The target was BolA-like protein 1 from a nematode of the order Rhabditida, possibly a single domain of it. The binder was an antibody Fv, made of heavy-chain (HC) and light-chain (LC) variable domains.

Target sequence: MNTSKEGSVARAIHEKLHSFFSPIHLEVVCESYMHNVPKGSEKHFRVQIVSEKFEGCSVIQRHRLVNSCLADELSGHVHALRIDAIPPSKWMGQKTPESPHCRGGGGL

Starting binder: VH: EVQLVESGGGLVQPGGSLRLSCAASGFTIILSIMHWVRKAPGKGLEWVARIFAFSGFARYADSVKGRFTISADTSKNTAYLQMNSLRAEDTAVYYCSRGHDRNEYIMAYWGQGTLVTVSS VL: DIQMTQSPSSLSASVGDRVTITCRASQDIYNYLAWYQEKPGKAPKLLIYSADKLQSGVPSRFSGSRSGTDFTLTISSLQPEDFATYYCQQIYDRPSTFGQGTKVEIK

Computed backbone of the complex, before any changes:
């Protein structure tokens, strides 16, 4: 529904991740303002996602699951995706030091 | 079309074992959460177990924990429920289910069920 | 565990009646609720997901709603094929739990 360029890619990412992972926690943050790209671009994202589907997975496997889920976005609009994929057994509710649309925390 | 076909039910004595199978077609189970749900005579629905076939990670209802094991064989596109130390209260129709596309914990696709009877 | 309390346990109704079934969660589950229909000898069928979303292929006479921890399934005009048992299910927290069911019978 949101036709805003800043909101539509982020919303699509959020909807796909929510649908596939049924996450306990999901945060999708556009970080394009931190890079040399046109204002309003949705090219750089940070994702923090907590899901039971990450239990028993290596970090590489978790990243593969997320990348597979977002294959369309990664082949098209999204230039970079920073992923913090956490199984519930390892999550303490700690937020990354980041606000929406401001900057990536670099906590990759 | 998505189809789930359960098999392996039957009559067994208390303390016995059975293995249920759920053959899936129309999708590959590796990226799905597969569920077992049962309905005992005169009772409602009870969730039993789930597995994410990709990792093999499983969860169980307290009533079956330690006795039942859910597993998946992605090469056969089949989920299993190994039931050990069976009790009379395990008597039920057992359904296999696949999660909904919008939320894997909602059971959108169901098999026809297979009857397990535990009786002396 | 989150308890799901359905009411009524059973009801008698005629074709054409408006039928309302309620389910109350023992704690807030937001919209993480589904409704299922079960007929004798057949597998359960998903009717409503996310509290108020109609599953594909389900007739529009079925609807769901939420008010706080109270959830309602409504059949606006009961049809002969709607005589069945209905279950709610919460999928908010582990273990996922079902209501005890509501049987809708011919009056």
């Amino acid at each position: 529904m949101n036709t805003s360029k800043e909101g539509s890619v982020a919303r699509a990412i959020h909807e796909k991740l929510h649908s596939f992972f049924s996450p306990i926690h999901l945060e999708v943050v556009c970080e394009s303002y931190m890079h040399n790209v046109p204002k309003g671009s949705e090219k750089h994202f940070r994702v923090q996602i907590v899901s039971e589907k990450f239990e028993g997975c290596s970090v590489i496997q978790r990243h593969r699951l997320v990348n597979s889920c977002l294959a369309d976005e990664l082949s098209g609009h999204v230039h970079a995706l920073r992923i913090d994929a956490i199984p519930p057994s390892k999550w303490m509710g700690q937020k990354t030091p980041e606000s929406p649309h401001c900057r990536g925390g670099g906590g990759l | 079309e998505v189809q789930l076909v359960e098999s392996g039910g039957g009559l067994v004595q208390p303390g016995g074992s059975l293995r249920l199978s759920c053959a899936a077609s129309g999708f590959t189970i590796i990226l799905s959460i597969m569920h077992w749900v049962r309905k005992a005579p005169g009772k409602g629905l009870e969730w039993v177990a789930r597995i994410f076939a990709f990792s093999g990670f499983a969860r169980y209802a307290d009533s079956v924990k330690g006795r039942f094991t859910i597993s998946a064989d992605t090469s056969k596109n089949t989920a299993y429920l190994q039931m050990n130390s069976l009790r009379a209260e395990d008597t039920a129709v057992y359904y296999c289910s696949r999660g909904h596309d919008r939320n894997e914990y909602i059971m959108a696709y169901w098999g026809q069920g297979t009857l397990v009877t535990v009786s002396s | 565990d989150i308890q799901m309390t359905q009411s009524p346990s059973s009801l008698s109704a005629s074709v054409g009646d408006r039928v309302t079934i309620t389910c109350r969660a023992s704690q807030d589950i937001y919209n993480y609720l589904a409704w299922y229909q079960e007929k004798p000898g057949k597998a359960p069928k998903l009717l409503i997901y996310s509290a108020d979303k109609l599953q594909s292929g389900v007739p529009s006479r079925f609807s769901g709603s939420r008010s706080g921890t109270d959830f309602t399934l409504t059949i606006s005009s009961l049809q002969p094929e709607d005589f069945a048992t209905y279950y709610c299910q919460q999928i908010y927290d582990r273990p996922s739990t079902f209501g005890q069911g509501t049987k809708v019978e011919i009056k």

Numbering runs sequentially along each chain, and residues without an HC or LC label belong to the target. Every structure and every gain or loss in binding described here was computed, not measured.

The site combined helical residues (H18, S19, F20, E52, K53, Q61, L65), the strand residue I24 and loop residues (S22, P23, E55, G56, C57, P88). At the start, HC R50, HC R59 and LC R94 formed salt bridges with E52, while HC F52, HC F54 and HC F57 lay against the surface from E52 to L65. Each round was compared with its parent, the best design up to that point.

## Round 1

For this binder, HC I29L/HC I33F/LC Y92D was predicted to help binding. In CDR-H1, HC I33 had packed against K53, and the broader phenylalanine reached E52 as well, plausibly covering the hydrocarbon stems of both charged residues. In CDR-L3, LC D92 formed a salt bridge with R103, where the tyrosine had made no lasting contact. HC position 29 had no stable contact before or after.

The pose shifted, and HC F52 lost L65. No single replacement could be credited, and all three entered the new parent.

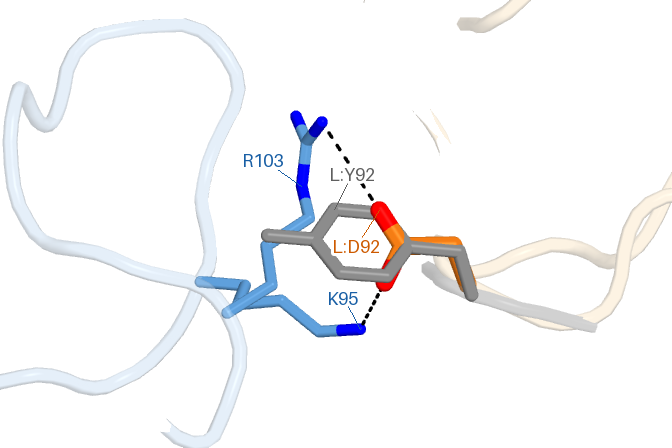
LC Y92D near target K95 and R103, with the old binder laid onto the new pose; in the close-ups, old side chains are gray, new ones orange and target residues blue. Only one of the repeated predictions is pictured each time, with dashes for its possible hydrogen bonds; the text follows the consensus of the predictions, so the two can differ.

## Round 2

The HC D101E/HC E104Q/LC D93Y variant was predicted to bind more strongly than the parent. LC D93 had only grazed K95 and R103, whereas the tyrosine packed against I24, a nonpolar partner suited to a ring. In CDR-H3, HC Q104 gave up the salt bridge to K53 and the packing on S22, but still lay against K53 and kept the backbone hydrogen bond to S22. HC E101 turned a glancing contact with S19 into a backbone hydrogen bond, and HC F52 regained L65.

These gains may have outweighed the lost charge pair. The variant became the parent.

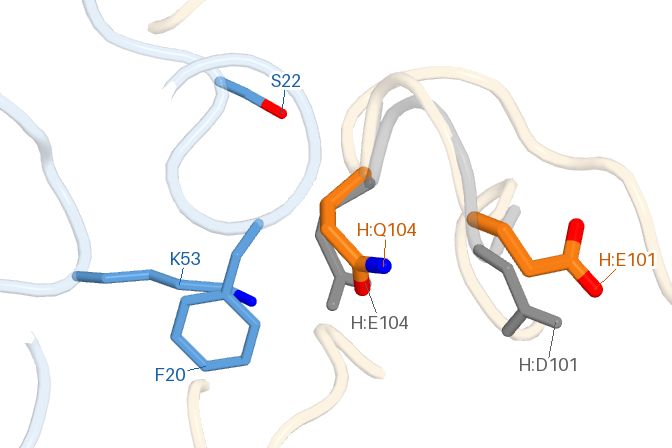
HC E104Q and HC D101E with target F20, S22 and K53.

## Round 3

Carrying HC L31Y/HC R102I/LC Y30M, the binder was predicted to be impaired. In CDR-H1, HC Y31 kept the leucine's packing on F20 and backbone hydrogen bond to K53, and added L65. HC position 102 only brushed the target with either side chain, and LC position 30 had no steady partner. The contacts did not explain the decline, and the parent was kept.

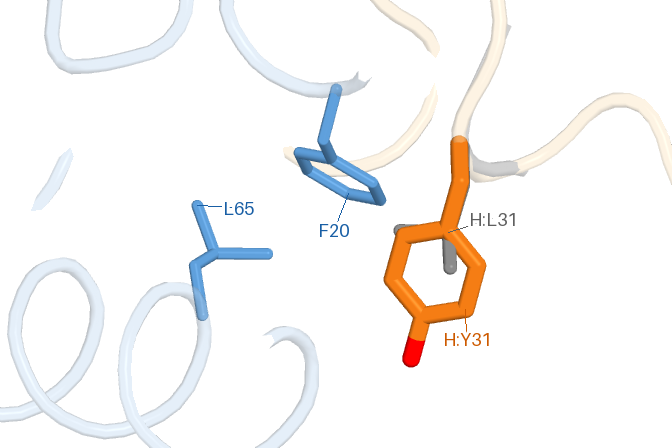
HC L31Y with target F20 and L65.

## Round 4

With HC L31W/LC Y49L, predicted affinity fell sharply. The tryptophan also added L65 to the leucine's contacts, but HC F54 lost Q61, so the bulky ring may have disturbed its neighbours. In the framework, LC Y49 had rested against L108, a contact the smaller leucine did not keep. Either change could have been costly, and neither was retained.

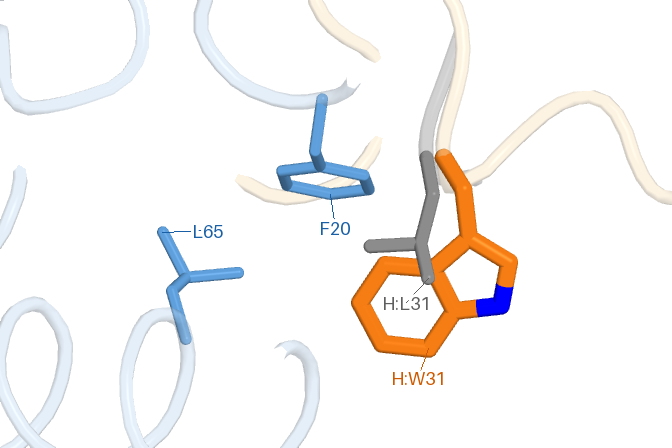
HC L31W with target F20 and L65.

## Round 5

HC R50I/HC F52Y/LC D92Y was predicted to hinder binding severely. The variant could not be placed reliably on the target, so only the old contacts offered clues. In CDR-H2, isoleucine could not reproduce the salt bridge from HC R50 to E52, and tyrosine added a hydroxyl to a ring that had packed against K53 and L65. LC D92 had already lost its steady contact, making the HC replacements likelier causes. The parent stood.

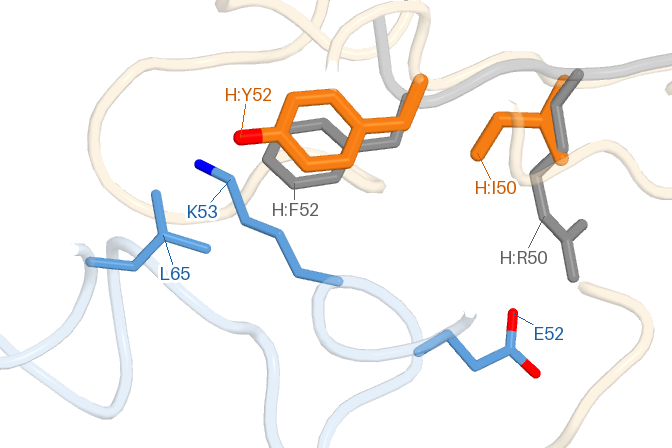
HC F52Y and HC R50I with target E52, K53 and L65.

## Round 6

The HC L31S/HC S55R/LC Y32F variant was predicted to bind far less strongly than the parent. Its pose was uncertain. Serine removed most of the side chain that HC L31 had set against F20. HC S55 had hydrogen-bonded to the E55 backbone and sat against G56, a close approach that arginine might not fit. LC Y32, in CDR-L1, had no stable contact at this stage. The set was dropped.

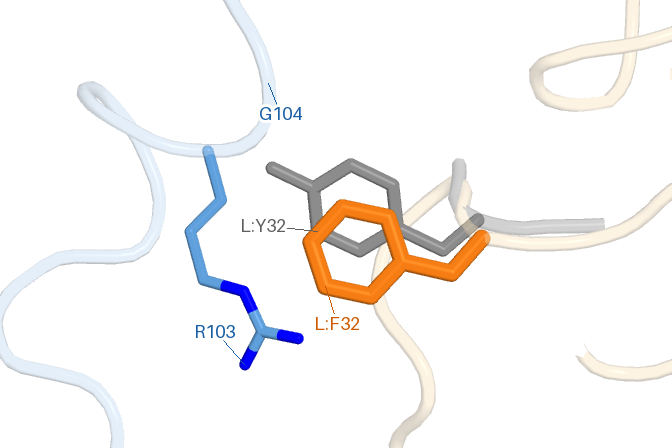
LC Y32F near target R103 and G104, with the variant laid onto the parent's pose.

## Round 7

Carrying HC F33K/HC R59K, the binder was greatly impaired in predicted binding. No trustworthy pose emerged. HC F33 had packed against K53, so a lysine there probably exchanged a flat packing surface for charge repulsion. HC K59 kept the charge that had paired with E52, but lacked arginine's reach and forked hydrogen-bonding group. The parent was unchanged.

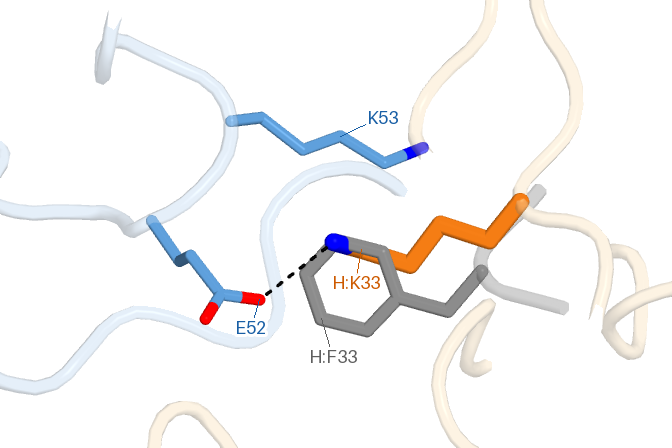
HC F33K with target E52 and K53.

## Round 8

With HC F33L/HC S55T/LC Y30R, computed affinity dropped steeply. HC L33 only grazed K53, where the ring had packed. HC T55 lost the serine's hydrogen bond to the E55 backbone and its contact with G56, perhaps because the extra methyl group prevented a close fit. LC position 30 still had no steady partner.

The pose moved, separating HC F54 from Q61 and LC Y93 from I24, while HC Q104 traded packing on K53 for a hydrogen bond. These seemingly conservative HC replacements were discarded with the LC one.

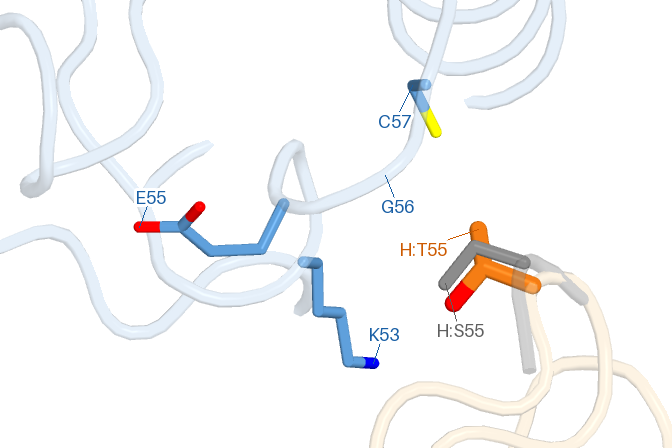
HC S55T with target K53, E55, G56 and C57.

## Round 9

For this binder, HC F52L/LC R94N was predicted to hinder binding greatly. The binding mode was left unresolved. LC R94 no longer held its initial salt bridge in the parent, so suspicion fell mainly on HC L52. Although nonpolar, leucine may have been too small to span K53 and L65 as phenylalanine had. The parent remained.

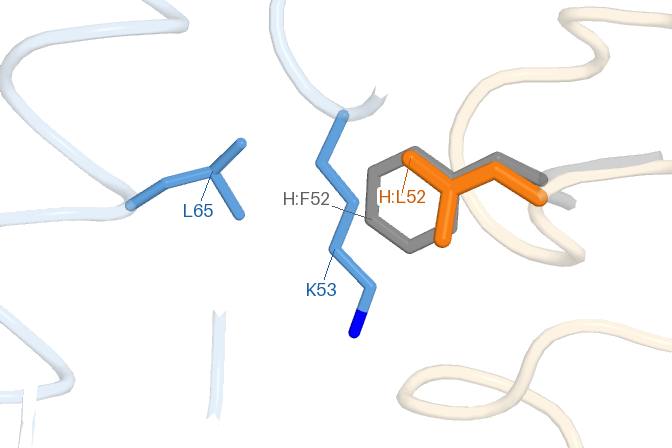
HC F52L with target K53 and L65, the variant laid onto the parent's pose.

## Round 10

The HC L31F/LC Y49P/LC D92Y variant was predicted to bind less strongly than the parent. HC F31 kept the leucine's contacts and added L65, while LC Y92 gained packing against R103. However, LC P49 lost the tyrosine's contact with L108, and in the shifted pose LC Y93 left I24. The set was not kept.

Three different rings at HC position 31 had now reached L65 without a better prediction, though companion replacements clouded each comparison.

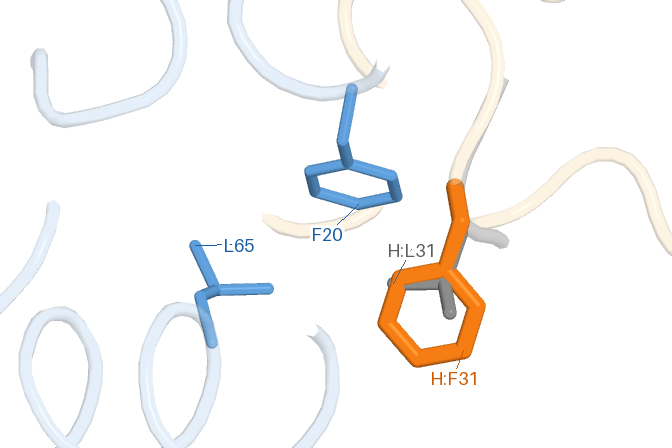
HC L31F with target F20 and L65.

## Round 11

Carrying HC F52T/HC F57I/LC K53T, the binder was predicted to be severely impaired. It had no dependable pose. The replacements removed one CDR-H2 ring from K53 and L65 and another from E52 and E55, and shortened the CDR-L2 lysine that had touched L108. The smaller, branched side chains probably could not cover the same surface. The parent was retained.

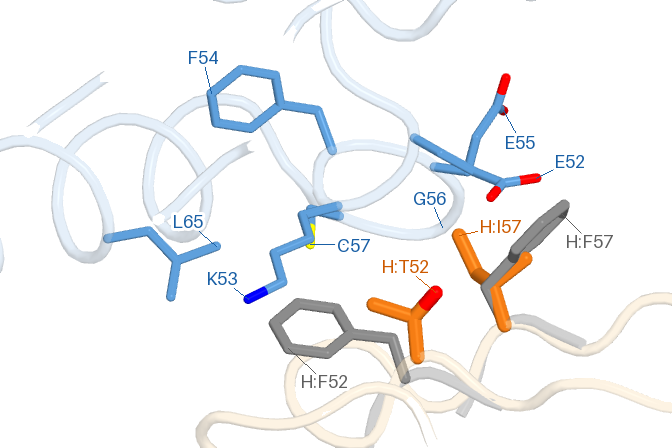
HC F57I and HC F52T with target E52 through C57 and L65, the variant laid onto the parent's pose.

## Round 12

With HC H100G/LC I29T, predicted affinity rose. Neither position, in CDR-H3 and CDR-L1 respectively, made lasting contact with the target before or after. The pose shifted, however, and LC Y93 gained packing against E52. The benefit was presumably indirect, with smaller side chains letting the loops settle differently. Both replacements entered the new parent.

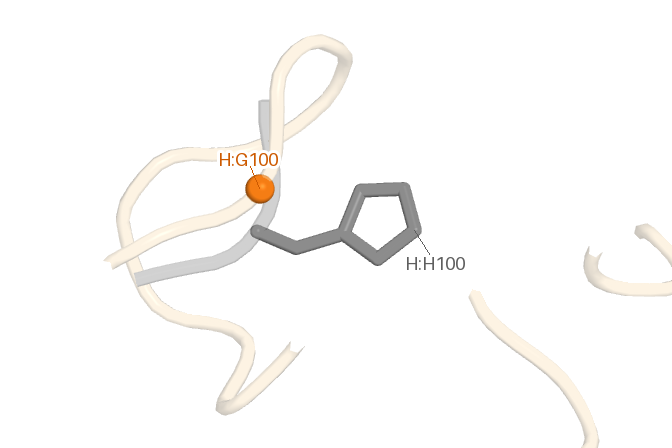
HC H100G, with no target residue close enough to be drawn.

## Round 13

HC F54R/HC R59K/HC Q104E was predicted to hinder binding markedly. HC F54 had covered C57, Q61 and L65; the arginine left that patch to pack and form a salt bridge with E52. HC K59 lost its own bridge to E52. HC E104 kept the backbone hydrogen bond to S22 and packed there, but lost K53.

In the altered pose, HC F52 lost L65, and both HC Y105 and LC Y93 lost packing on E52. A new charge pair apparently could not repay these losses, and the parent stayed.

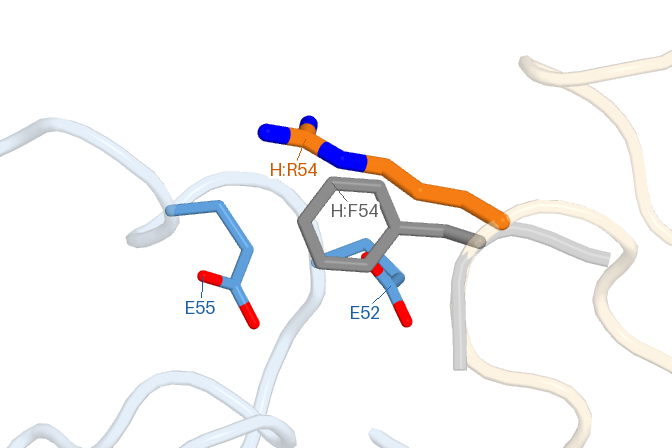
HC F54R with target E52 and E55, the old binder laid onto the new pose.

## Round 14

The HC S55N/HC N103D/LC Y93D variant was predicted to bind much less strongly than the parent. Its placement was unreliable. LC Y93 had by now been resting against I24, E52 and P88, so aspartate removed a broad surface and may have repelled E52. Asparagine might also have been too large for the serine's hydrogen bond to the E55 backbone. HC N103 had only skimmed S19 and S22. Nothing was carried forward.

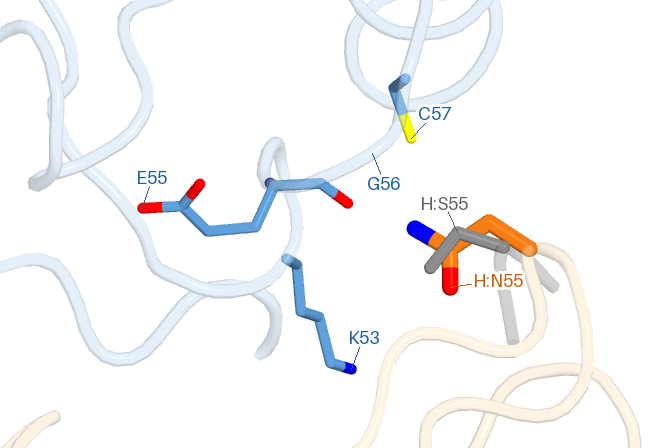
HC S55N with target K53, E55, G56 and C57, the variant laid onto the parent's pose.

## Round 15

Carrying HC F54H/HC F57V/LC Y93W, the binder was heavily impaired in predicted binding. The smaller, more polar HC H54 kept L65 but lost C57 and Q61. HC V57 kept E55 and LC W93 kept I24 and P88, but both lost E52. As the pose shifted, HC F52 left L65 and HC S55 lost its hydrogen bond. Ring shape seemed to matter as well as aromatic character. The parent was kept.

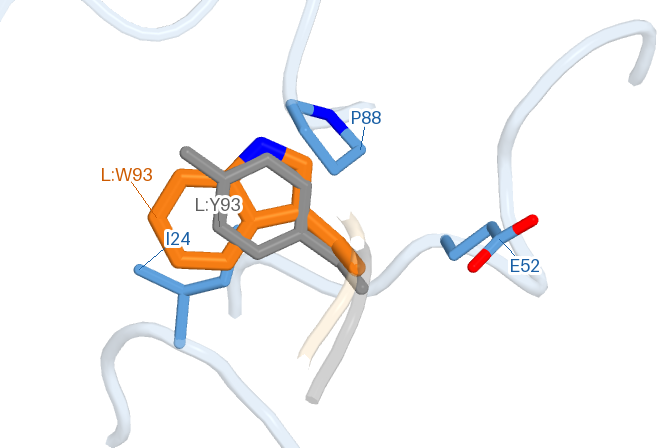
LC Y93W with target I24, E52 and P88.

## Round 16

With HC L31Y/HC S55K/LC Y93T, expected affinity fell a long way. No convincing pose was found. Threonine was probably too short to cover I24, E52 and P88, and lysine too long for the serine's place against the E55 backbone. HC Y31 had still allowed a pose in round 3, which pointed toward those other replacements. The set was discarded.

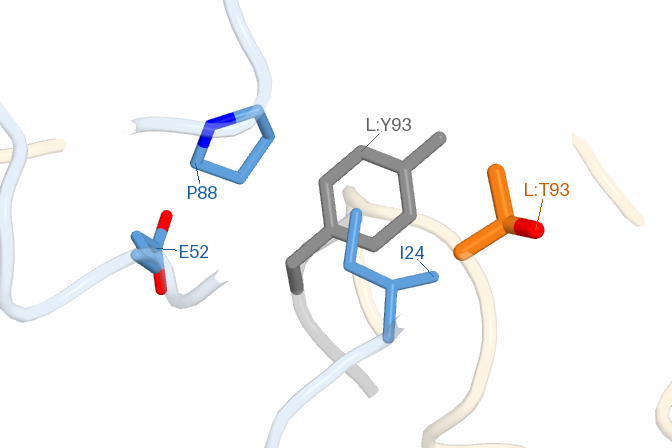
LC Y93T with target I24, E52 and P88, the variant laid onto the parent's pose.

## Round 17

For this binder, HC F52D/HC F57N/HC E101T was predicted to hinder binding severely. The pose was again in doubt. Short polar side chains replaced the rings that had covered K53 and L65, and E52 and E55, probably removing much of the CDR-H2 packing. HC E101 had only a marginal contact with S19 by then and seemed less likely to matter. The parent remained.

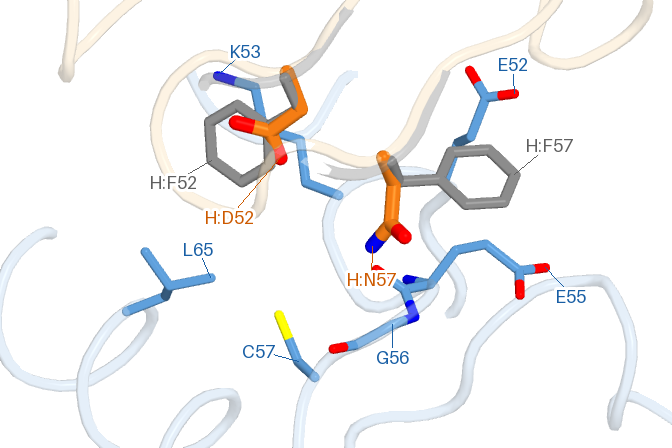
HC F57N and HC F52D with target E52, K53, E55, G56, C57 and L65, the variant laid onto the parent's pose.

## What the target favored

The best design came from round 12 and carried HC I29L/I33F/H100G/D101E/E104Q and LC I29T/Y92D/D93Y. It was predicted to bind far better than the starting binder, with a confidently modelled interface.

Final binder: VH: EVQLVESGGGLVQPGGSLRLSCAASGFTLILSFMHWVRKAPGKGLEWVARIFAFSGFARYADSVKGRFTISADTSKNTAYLQMNSLRAEDTAVYYCSRGGERNQYIMAYWGQGTLVTVSS VL: DIQMTQSPSSLSASVGDRVTITCRASQDTYNYLAWYQEKPGKAPKLLIYSADKLQSGVPSRFSGSRSGTDFTLTISSLQPEDFATYYCQQIDYRPSTFGQGTKVEIK

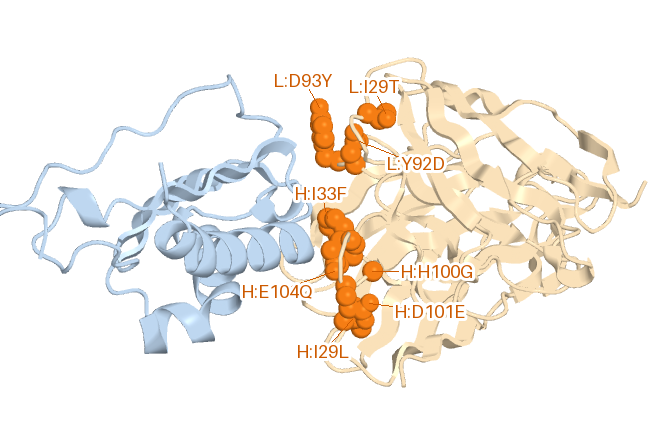
The final complex, with the target pale blue, the binder pale orange and side chains that differ from the start as orange spheres.

Because replacements always came in groups, the preferences at individual positions remained inferences. The predictions favored aromatic cover for this site, even over its charged residues: HC F33 on E52 and K53, HC F52 on K53 and L65, HC F54 on C57, Q61 and L65, HC F57 on E52 and E55, and LC Y93 on I24, E52 and P88. Against F20, the aliphatic HC L31 was sufficient.

The favored polar contacts centred on E52, with salt bridges from the arginines HC R50 and HC R59 and a hydrogen bond from HC Y105. The small HC S55 suited the E55 backbone, neutral HC Q104 served S22 and K53, and LC Y32 hydrogen-bonded to the P23 backbone.

The predictions disfavored variants that shrank, charged or reshaped the interface rings, enlarged HC S55, replaced either arginine, put serine or a ring at HC position 31, or removed LC Y49. An added contact was a poor guide on its own; the favored designs extended the interface while keeping its aromatic core against E52, K53 and L65.